# Side-chain substitutions in a nanobody against HybE

The target is the bacterial hydrogenase-2 operon protein HybE.

Target sequence: MHSEFPHDEPPEQGMAAGRVGFDSDPAAQLIAQYQQIATGEMHDLPFYRAGIPVSAVMRPFDGQWIGCVLTPWMLSVVILPGPDQAWPARKIGDRLALQLPRGNMTFMVGELPQSGQLLSCSLMSPLDPHLEAEQAEQLMRDTLTMLLSLPVTETHEVDLSRRALFSRRG

Starting nanobody, numbered sequentially along the chain: EVKLVESGGGLVQPGGSLRLSCAASGFDFSIDNMGWYRQTPGKQRDLVADIFDNGRTNYGDSVKGRFTISRDNTKNTVYLQMNSLKPEDTAVYYCAAITFTAFETIYWGQGTQVTVSS

Predicted starting complex, target first:
Amino acid sequence: MHSEFPHDEPPEQGMAAGRVGFDSDPAAQLIAQYQQIATGEMHDLPFYRAGIPVSAVMRPFDGQWIGCVLTPWMLSVVILPGPDQAWPARKIGDRLALQLPRGNMTFMVGELPQSGQLLSCSLMSPLDPHLEAEQAEQLMRDTLTMLLSLPVTETHEVDLSRRALFSRRG
Amino acid sequence: EVKLVESGGGLVQPGGSLRLSCAASGFDFSIDNMGWYRQTPGKQRDLVADIFDNGRTNYGDSVKGRFTISRDNTKNTVYLQMNSLKPEDTAVYYCAAITFTAFETIYWGQGTQVTVSS
Repeated sequence: MHSEFPHDEPPEQGMAAGRVGFDSDPAAQLIAQYQQIATGEMHDLPFYRAGIPVSAVMRPFDGQWIGCVLTPWMLSVVILPGPDQAWPARKIGDRLALQLPRGNMTFMVGELPQSGQLLSCSLMSPLDPHLEAEQAEQLMRDTLTMLLSLPVTETHEVDLSRRALFSRRG
Repeated sequence: EVKLVESGGGLVQPGGSLRLSCAASGFDFSIDNMGWYRQTPGKQRDLVADIFDNGRTNYGDSVKGRFTISRDNTKNTVYLQMNSLKPEDTAVYYCAAITFTAFETIYWGQGTQVTVSS
């Protein structure tokens, strides 16, 4: 009997390909991809919230696109390459610690079919079962605003830290 | 290669107990959800139980109070303790692992038979 192997091309051992960045806001592309995912096997899972829309907001930050994605199963922070960036190939599942205005966050390398390599940090998975669509969308927007805001009470301490980093002027 | 291997199935009398295990290998990244589904011939797979990496669980209505799912994240292994087994629990039990950061992919095991009969 001849054994059939699925022709699962051994990928680059779970690598997300390198890619050039996005010249314009990638939110619509993210929404379209997650909407396609939502029509597949994810739709039938017990934690899928049919009343929660796929939604995304993205903003430029420090040369990158950073934003939040809301799906029927999760709320996540994502980062995609900015217009002047080219990202190297990275191993899917690798972790990167990034410094954001509100503090350091650890992101995981992932990949989407059209957008390619992204960095993601799940904030809520599964979604709170009491969270309704309007509340979830507002939470998504508030989260992005909060992540990119400097803490008012810590502004002077942040300045001192940056000064220490540059004190090696010699 | 990603692989899920189930074990612990078998033949048991009504009222008995079994413990299923599912070991995941070949994952170079975290698994967001692991769980157990069951299928009888000619029917769709039904949720038995699942567990997220933060410990939240869901159970199918017919198994609540009788089955307990648990997870060892250091071994990427999920367990299903099945107590007070009934003939209607007879099915092939499939392990599933779900990742949200790699194409929202669902990986399935090959299944283990559980038969409850006198």

All structures and effects of substitutions described here are computed predictions, not measurements.

## CDR3 position 100

Trial 1 introduces F100S into the binder, giving a predicted affinity far below that of the baseline, the best design so far (here, the starting nanobody). In CDR3, F100 rests against target M42, F47, W73, M74 and S125. Serine is probably too small and polar for this largely hydrophobic patch, and the variant cannot be reliably placed on the target.

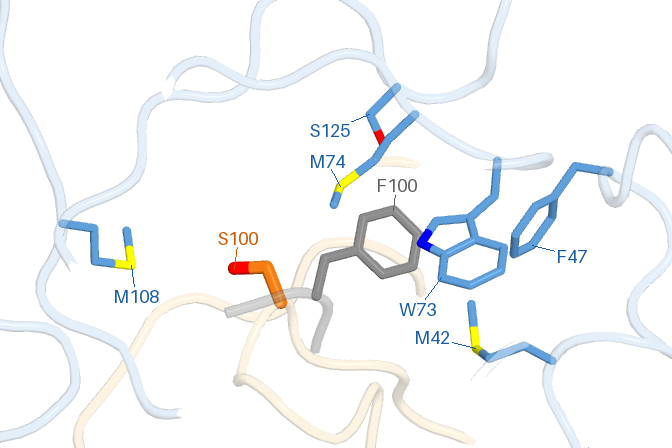
F100S overlaid on the earlier pose, with the old side chain gray, the new one orange, and target residues including F47, W73 and M74 blue. The close-ups each come from a single predicted structure, whose polar contacts are dashed; some don't hold up in repeat predictions, and the text doesn't count them.

## CDR2 and the surface around target P126

In trial 2, the binder bearing F52W is predicted to engage the target about as tightly as the baseline does. Both rings contact target F47, S125 and P126, suggesting that either aromatic face suits these loop residues in this setting. With nothing gained, F52 stays.

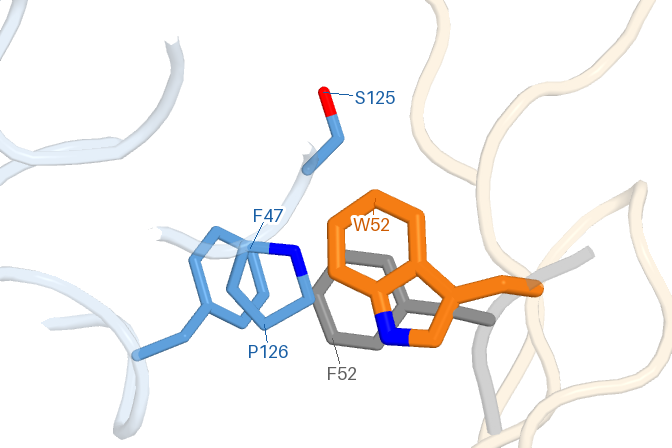
F52W beside target F47, S125 and P126.

Trial 3 sets F52V against the baseline, and the variant is predicted to bind far more weakly. No dependable binding geometry emerges. Valine is hydrophobic, but probably too short to span target F47 and P126 as the ring does.

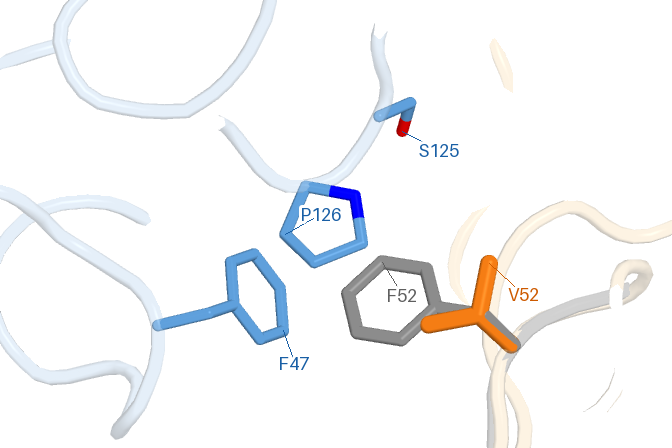
F52V overlaid on the earlier pose, with target F47, S125 and P126.

With R56I in place in trial 4, the binder far outperforms the baseline in predicted affinity. Both side chains lie against target P126, so the difference may be in the quality of that contact: a compact hydrocarbon plausibly suits proline's nonpolar ring better than flexible, charged arginine. R56I joins the baseline.

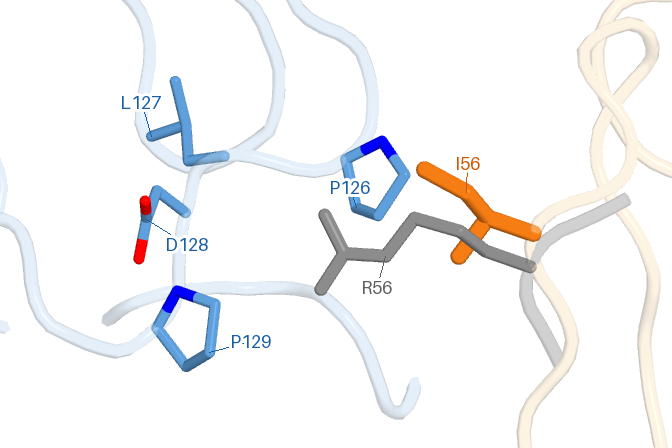
R56I with target P126, L127, D128 and P129.

Introduced in trial 5, I56L severely compromises predicted affinity. Leucine only grazes target P126, and binder N54 loses its hydrogen bond to the backbone of target S125. Because leucine and isoleucine are isomers, shape appears to matter here as well as hydrophobicity. I56 stays.

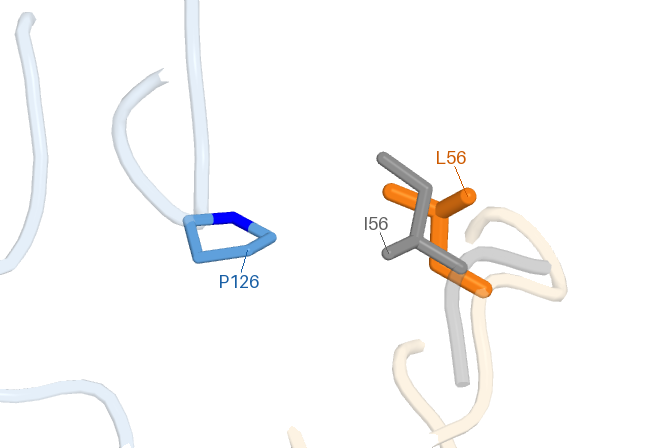
I56L beside target P126.

In trial 6, the binder bearing F52M is expected to hold the target far less tightly than the baseline does, and its placement is uncertain. Methionine is longer than valine, but it too lacks a flat ring, which may be what target F47 and P126 require.

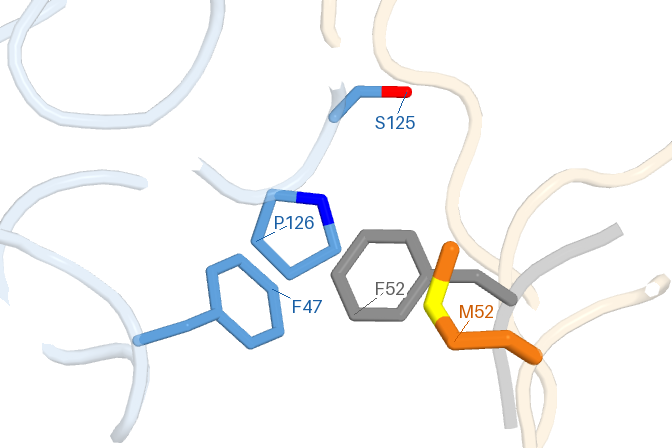
F52M overlaid on the earlier pose, with target F47, S125 and P126.

## CDR3 along the target's helix and strands

Trial 7 compares the combination F100G, A102G and E104Q with the baseline, and predicted binding is far weaker. In the baseline, binder F100 covers the hydrophobic patch, A102 meets target I92, and E104 lies against target Y34, I37, M42 and W73, hydrogen-bonding to the last. The variant has no reliable placement. Two glycines remove packing surface and may loosen the loop, but no single substitution can be blamed.

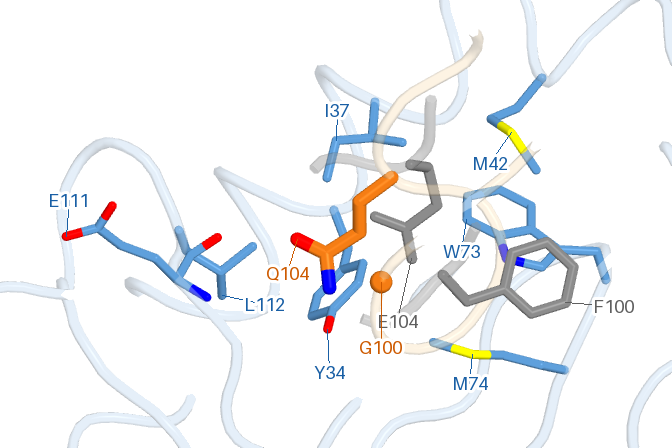
E104Q and F100G among target residues including Y34, I37, M42, W73 and M74.

With F103Y in place in trial 8, the binder roughly matches the baseline in predicted affinity. Phenylalanine contacts target F5, L112 and P113, whereas tyrosine contacts target I92. That the ring changes partners with so little effect suggests that it is not an anchor. The baseline is unchanged.

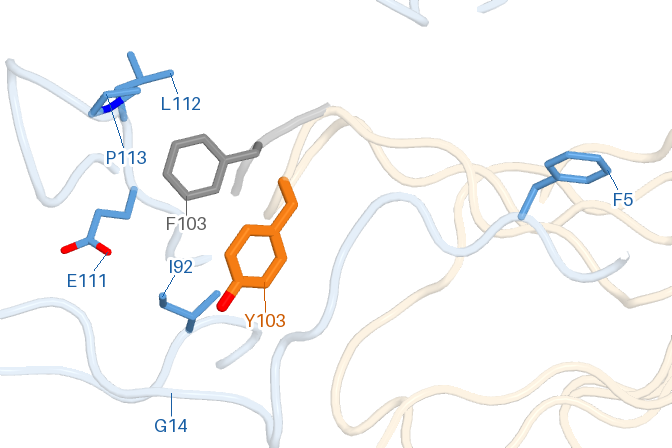
F103Y with target residues including F5, I92, L112 and P113.

Introduced in trial 9, F103G improves predicted affinity and enters the baseline. The ring's contacts give way to a backbone-to-backbone hydrogen bond with target E111, and binder N33 gains contact with target F47. Glycine's small size and conformational freedom may let the loop settle against the target strand.

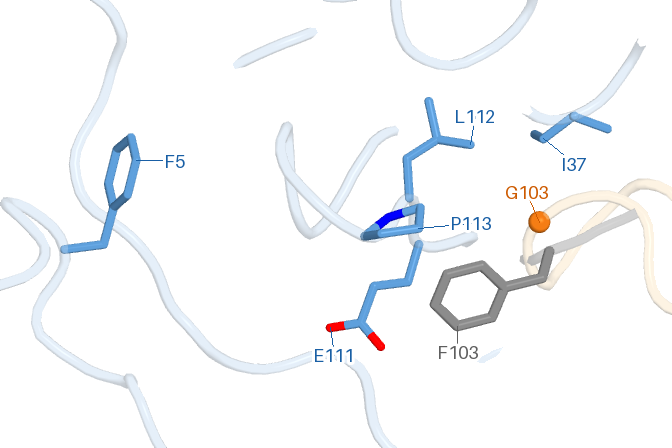
F103G with target F5, I37, E111, L112 and P113.

In trial 10, the binder bearing I98E, T101M and G103H is predicted to engage far less tightly than the baseline does. Beforehand, binder I98 touches target L45 and F47, T101 touches target M108, and the backbones of T101 and G103 bond to target E111. Afterward, no trustworthy complex emerges. A charge beside nonpolar residues and extra bulk along the strand are both plausible causes.

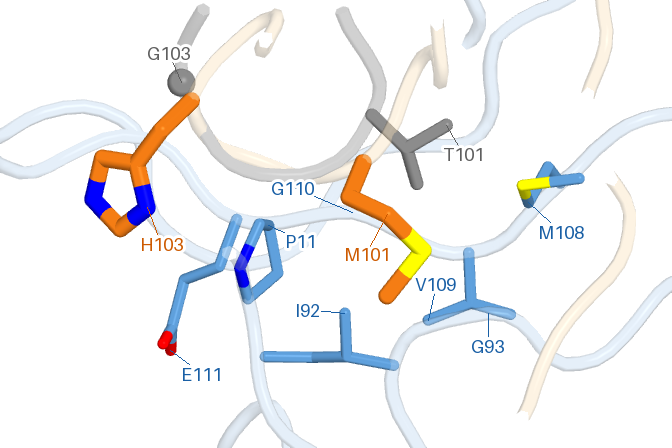
T101M and G103H with target residues including M108, V109, G110 and E111.

Trial 11 weighs I56L, G103D and I106V together against the baseline, and computed binding is far weaker. Binder position 56 still meets target P126, and position 106 still meets target E41 and L45, but D103 has no stable partner. Binder T101 loses target M108 and switches its backbone bond from target E111 to S120, while A102 takes up E111. The bond from binder N54 to target S125 also disappears, as with I56L alone, so that substitution may contribute.

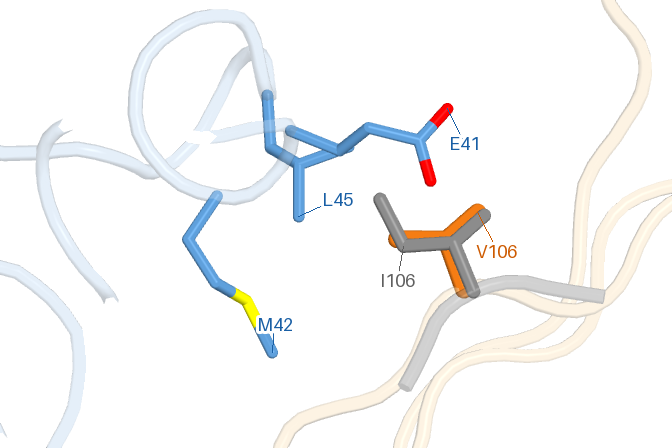
I106V beside target E41, M42 and L45.

## CDR1 and CDR3 around target M108 and W73

With S30D, T101S and E104Y in place in trial 12, the binder falls far below the baseline in predicted affinity. In CDR1, D30 gains a salt bridge to target R95, but the binder shifts. Its Y104 lacks glutamate's hydrogen bond to target W73, and S101 bonds to target S120 instead of E111. Binder N54, I98 and F100 lose target S125, F47 and M74, respectively. One new charge pair apparently cannot offset this wider disruption.

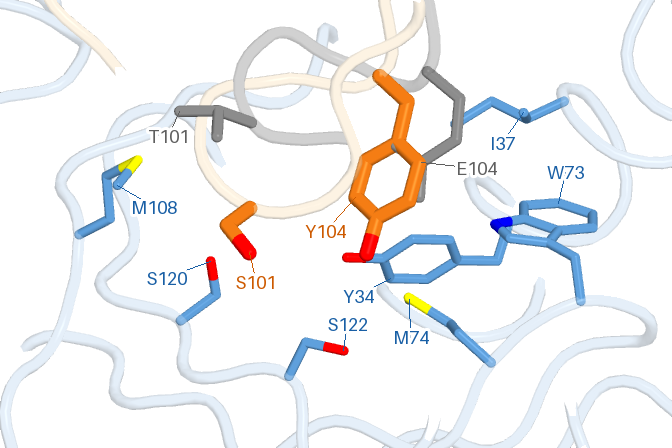
E104Y and T101S with target residues including Y34, W73, M108 and S120.

Introduced alone in trial 13, S30V leaves predicted affinity about the same. Serine and valine both contact target M108, so the hydroxyl seems dispensable and the added hydrocarbon of little benefit. The baseline keeps S30.

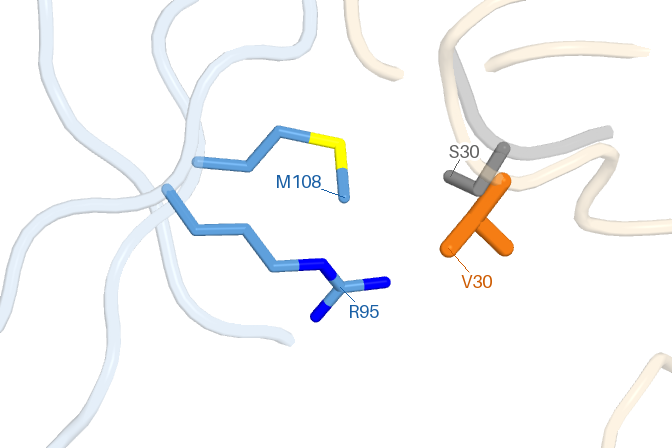
S30V beside target R95 and M108.

In trial 14, the binder bearing F29M, F100L and E104Q is predicted to engage the target more tightly than the baseline does. Binder M29 only brushes target I92 and G93, where phenylalanine rested. L100 keeps target F47, W73 and M74 but loses M42, while Q104 keeps target I37, M42 and W73 without the hydrogen bond.

The binder also shifts, so that its T101 trades the backbone bond with target E111 for bonding and packing at S120, and its A102 reaches target M108. This reseating may outweigh the local losses, although the credit cannot be divided among the substitutions. All three enter the baseline.

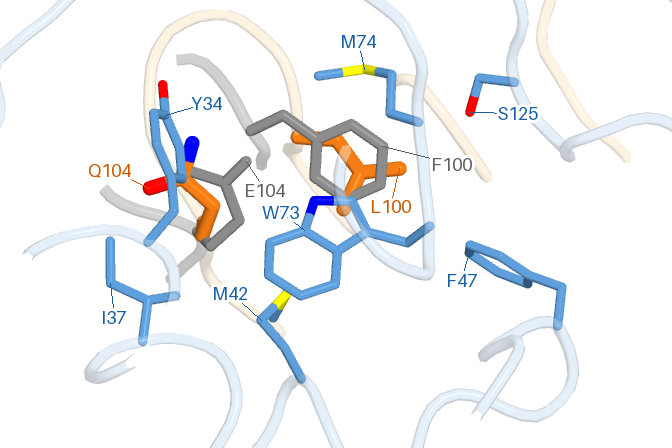
F100L and E104Q with target residues including I37, M42, F47, W73 and M74.

Trial 15 sets S30L, N54M and L100R against this baseline, and predicted binding is far weaker. Binder L30 makes fuller contact with target R95 and M108, but M54 cannot supply asparagine's hydrogen bond to target S125. R100 leaves target F47, W73 and M74 for S122 as the binder moves. The hydrophobic patch probably disfavors a charge, though this trial does not isolate that effect.

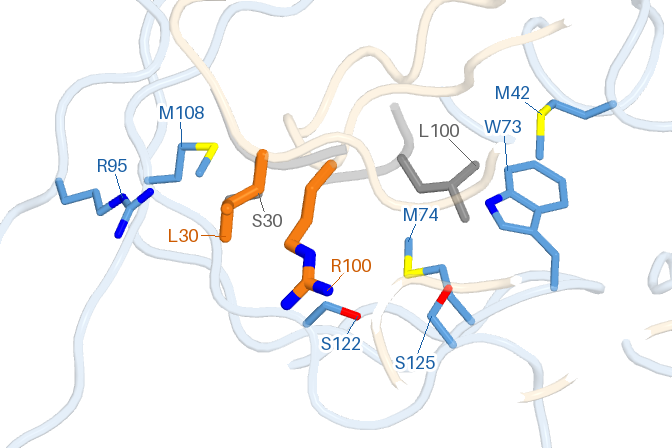
L100R and S30L with target residues including W73, M74, R95, M108 and S122.

## The loops around target F47

With F52W in place in trial 16, the binder greatly underperforms the baseline in predicted affinity. Tryptophan retains target F47, S125 and P126, and binder Q104 gains a hydrogen bond to target W73. However, binder N33 and L100 both lose target F47, and T101 loses its bond to target S120. The same substitution is neutral in trial 2, which suggests that the intervening changes leave less room for the larger ring.

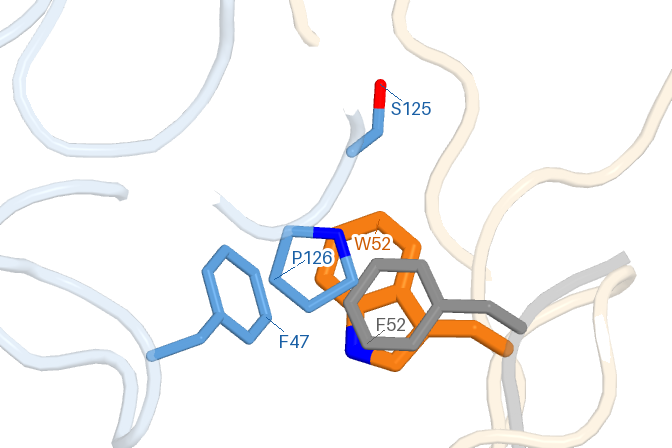
F52W with target F47, S125 and P126.

Introduced in trial 17, F52S sharply lowers predicted affinity relative to the baseline and leaves the binding geometry unresolved. Serine offers little surface to replace the ring against target F47, S125 and P126. Together with valine and methionine, it points to a need for an aromatic side chain.

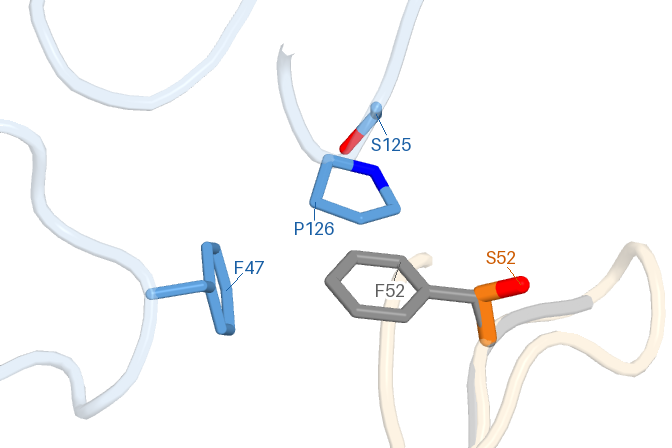
F52S overlaid on the earlier pose, with target F47, S125 and P126.

In trial 18, the binder bearing S30W, N33W and T101Q is expected to engage far less tightly than the baseline does. Binder W33 reaches target L45 as well as F47, but W30 only skims target M108, and Q101 gives up M108 while keeping the backbone bond to target S120. The binder shifts, its framework Y37 loses target P46, and its F52 and N54 lose target S125. The combined bulk may push these contacts apart.

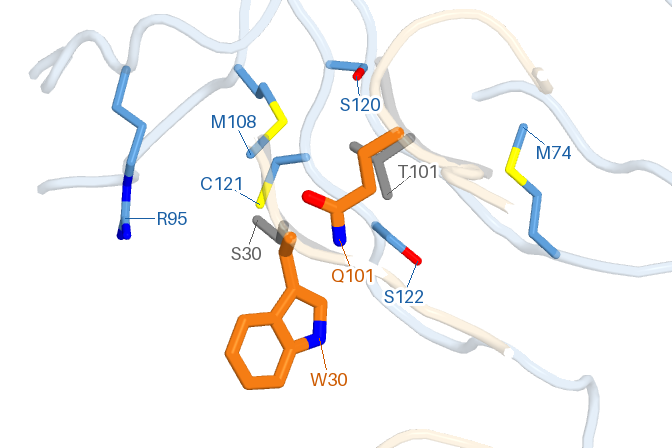
T101Q and S30W with target residues including R95, M108, S120 and S122.

## The whole interface

The best design overall is the trial 14 variant, which carries F29M, R56I, F100L, F103G and E104Q. It ranks far above the starting nanobody in predicted binding, and its interface is modelled with confidence.

Final sequence: EVKLVESGGGLVQPGGSLRLSCAASGFDMSIDNMGWYRQTPGKQRDLVADIFDNGITNYGDSVKGRFTISRDNTKNTVYLQMNSLKPEDTAVYYCAAITLTAGQTIYWGQGTQVTVSS

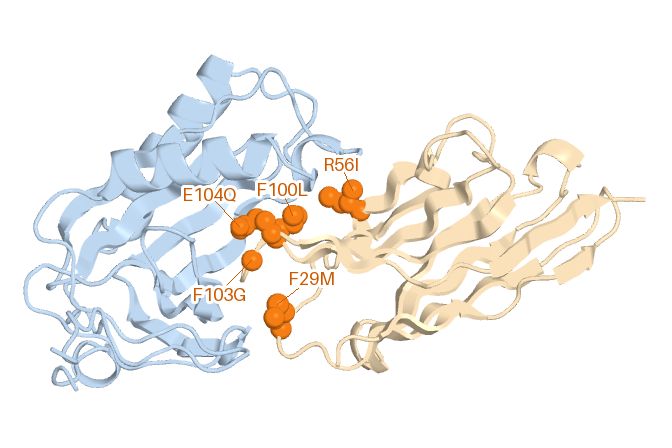
The final complex, with the target pale blue, the binder pale orange, and side chains that differ from the start as orange spheres.

The predictions favor a hydrophobic core of carefully matched shapes. In CDR2, this means phenylalanine at 52 against target F47, S125 and P126, and isoleucine at 56 against P126. In CDR3, it means a sizable nonpolar residue at 100, leucine in the best design, over target F47, W73 and M74. Binder I98 and I106 extend this surface to target L45, and framework Y37 and L47 meet target P46, although none of these four is tested alone.

Around the core, the favored design makes hydrogen bonds involving backbone atoms, from binder N54, T101, A102 and I106 to target S125, S120, E111 and E41, respectively. Glycine is preferred at binder position 103, Q104 lies along target I37, M42 and W73, and binder D28 forms a salt bridge with target K91.

The predictions disfavor nonaromatic residues at binder position 52, and even tryptophan there in the final setting, as well as leucine or arginine at 56 and serine at 100. On the weaker evidence of combined substitutions, they also argue against charge at 98 or 100 and added bulk at 33 or 101.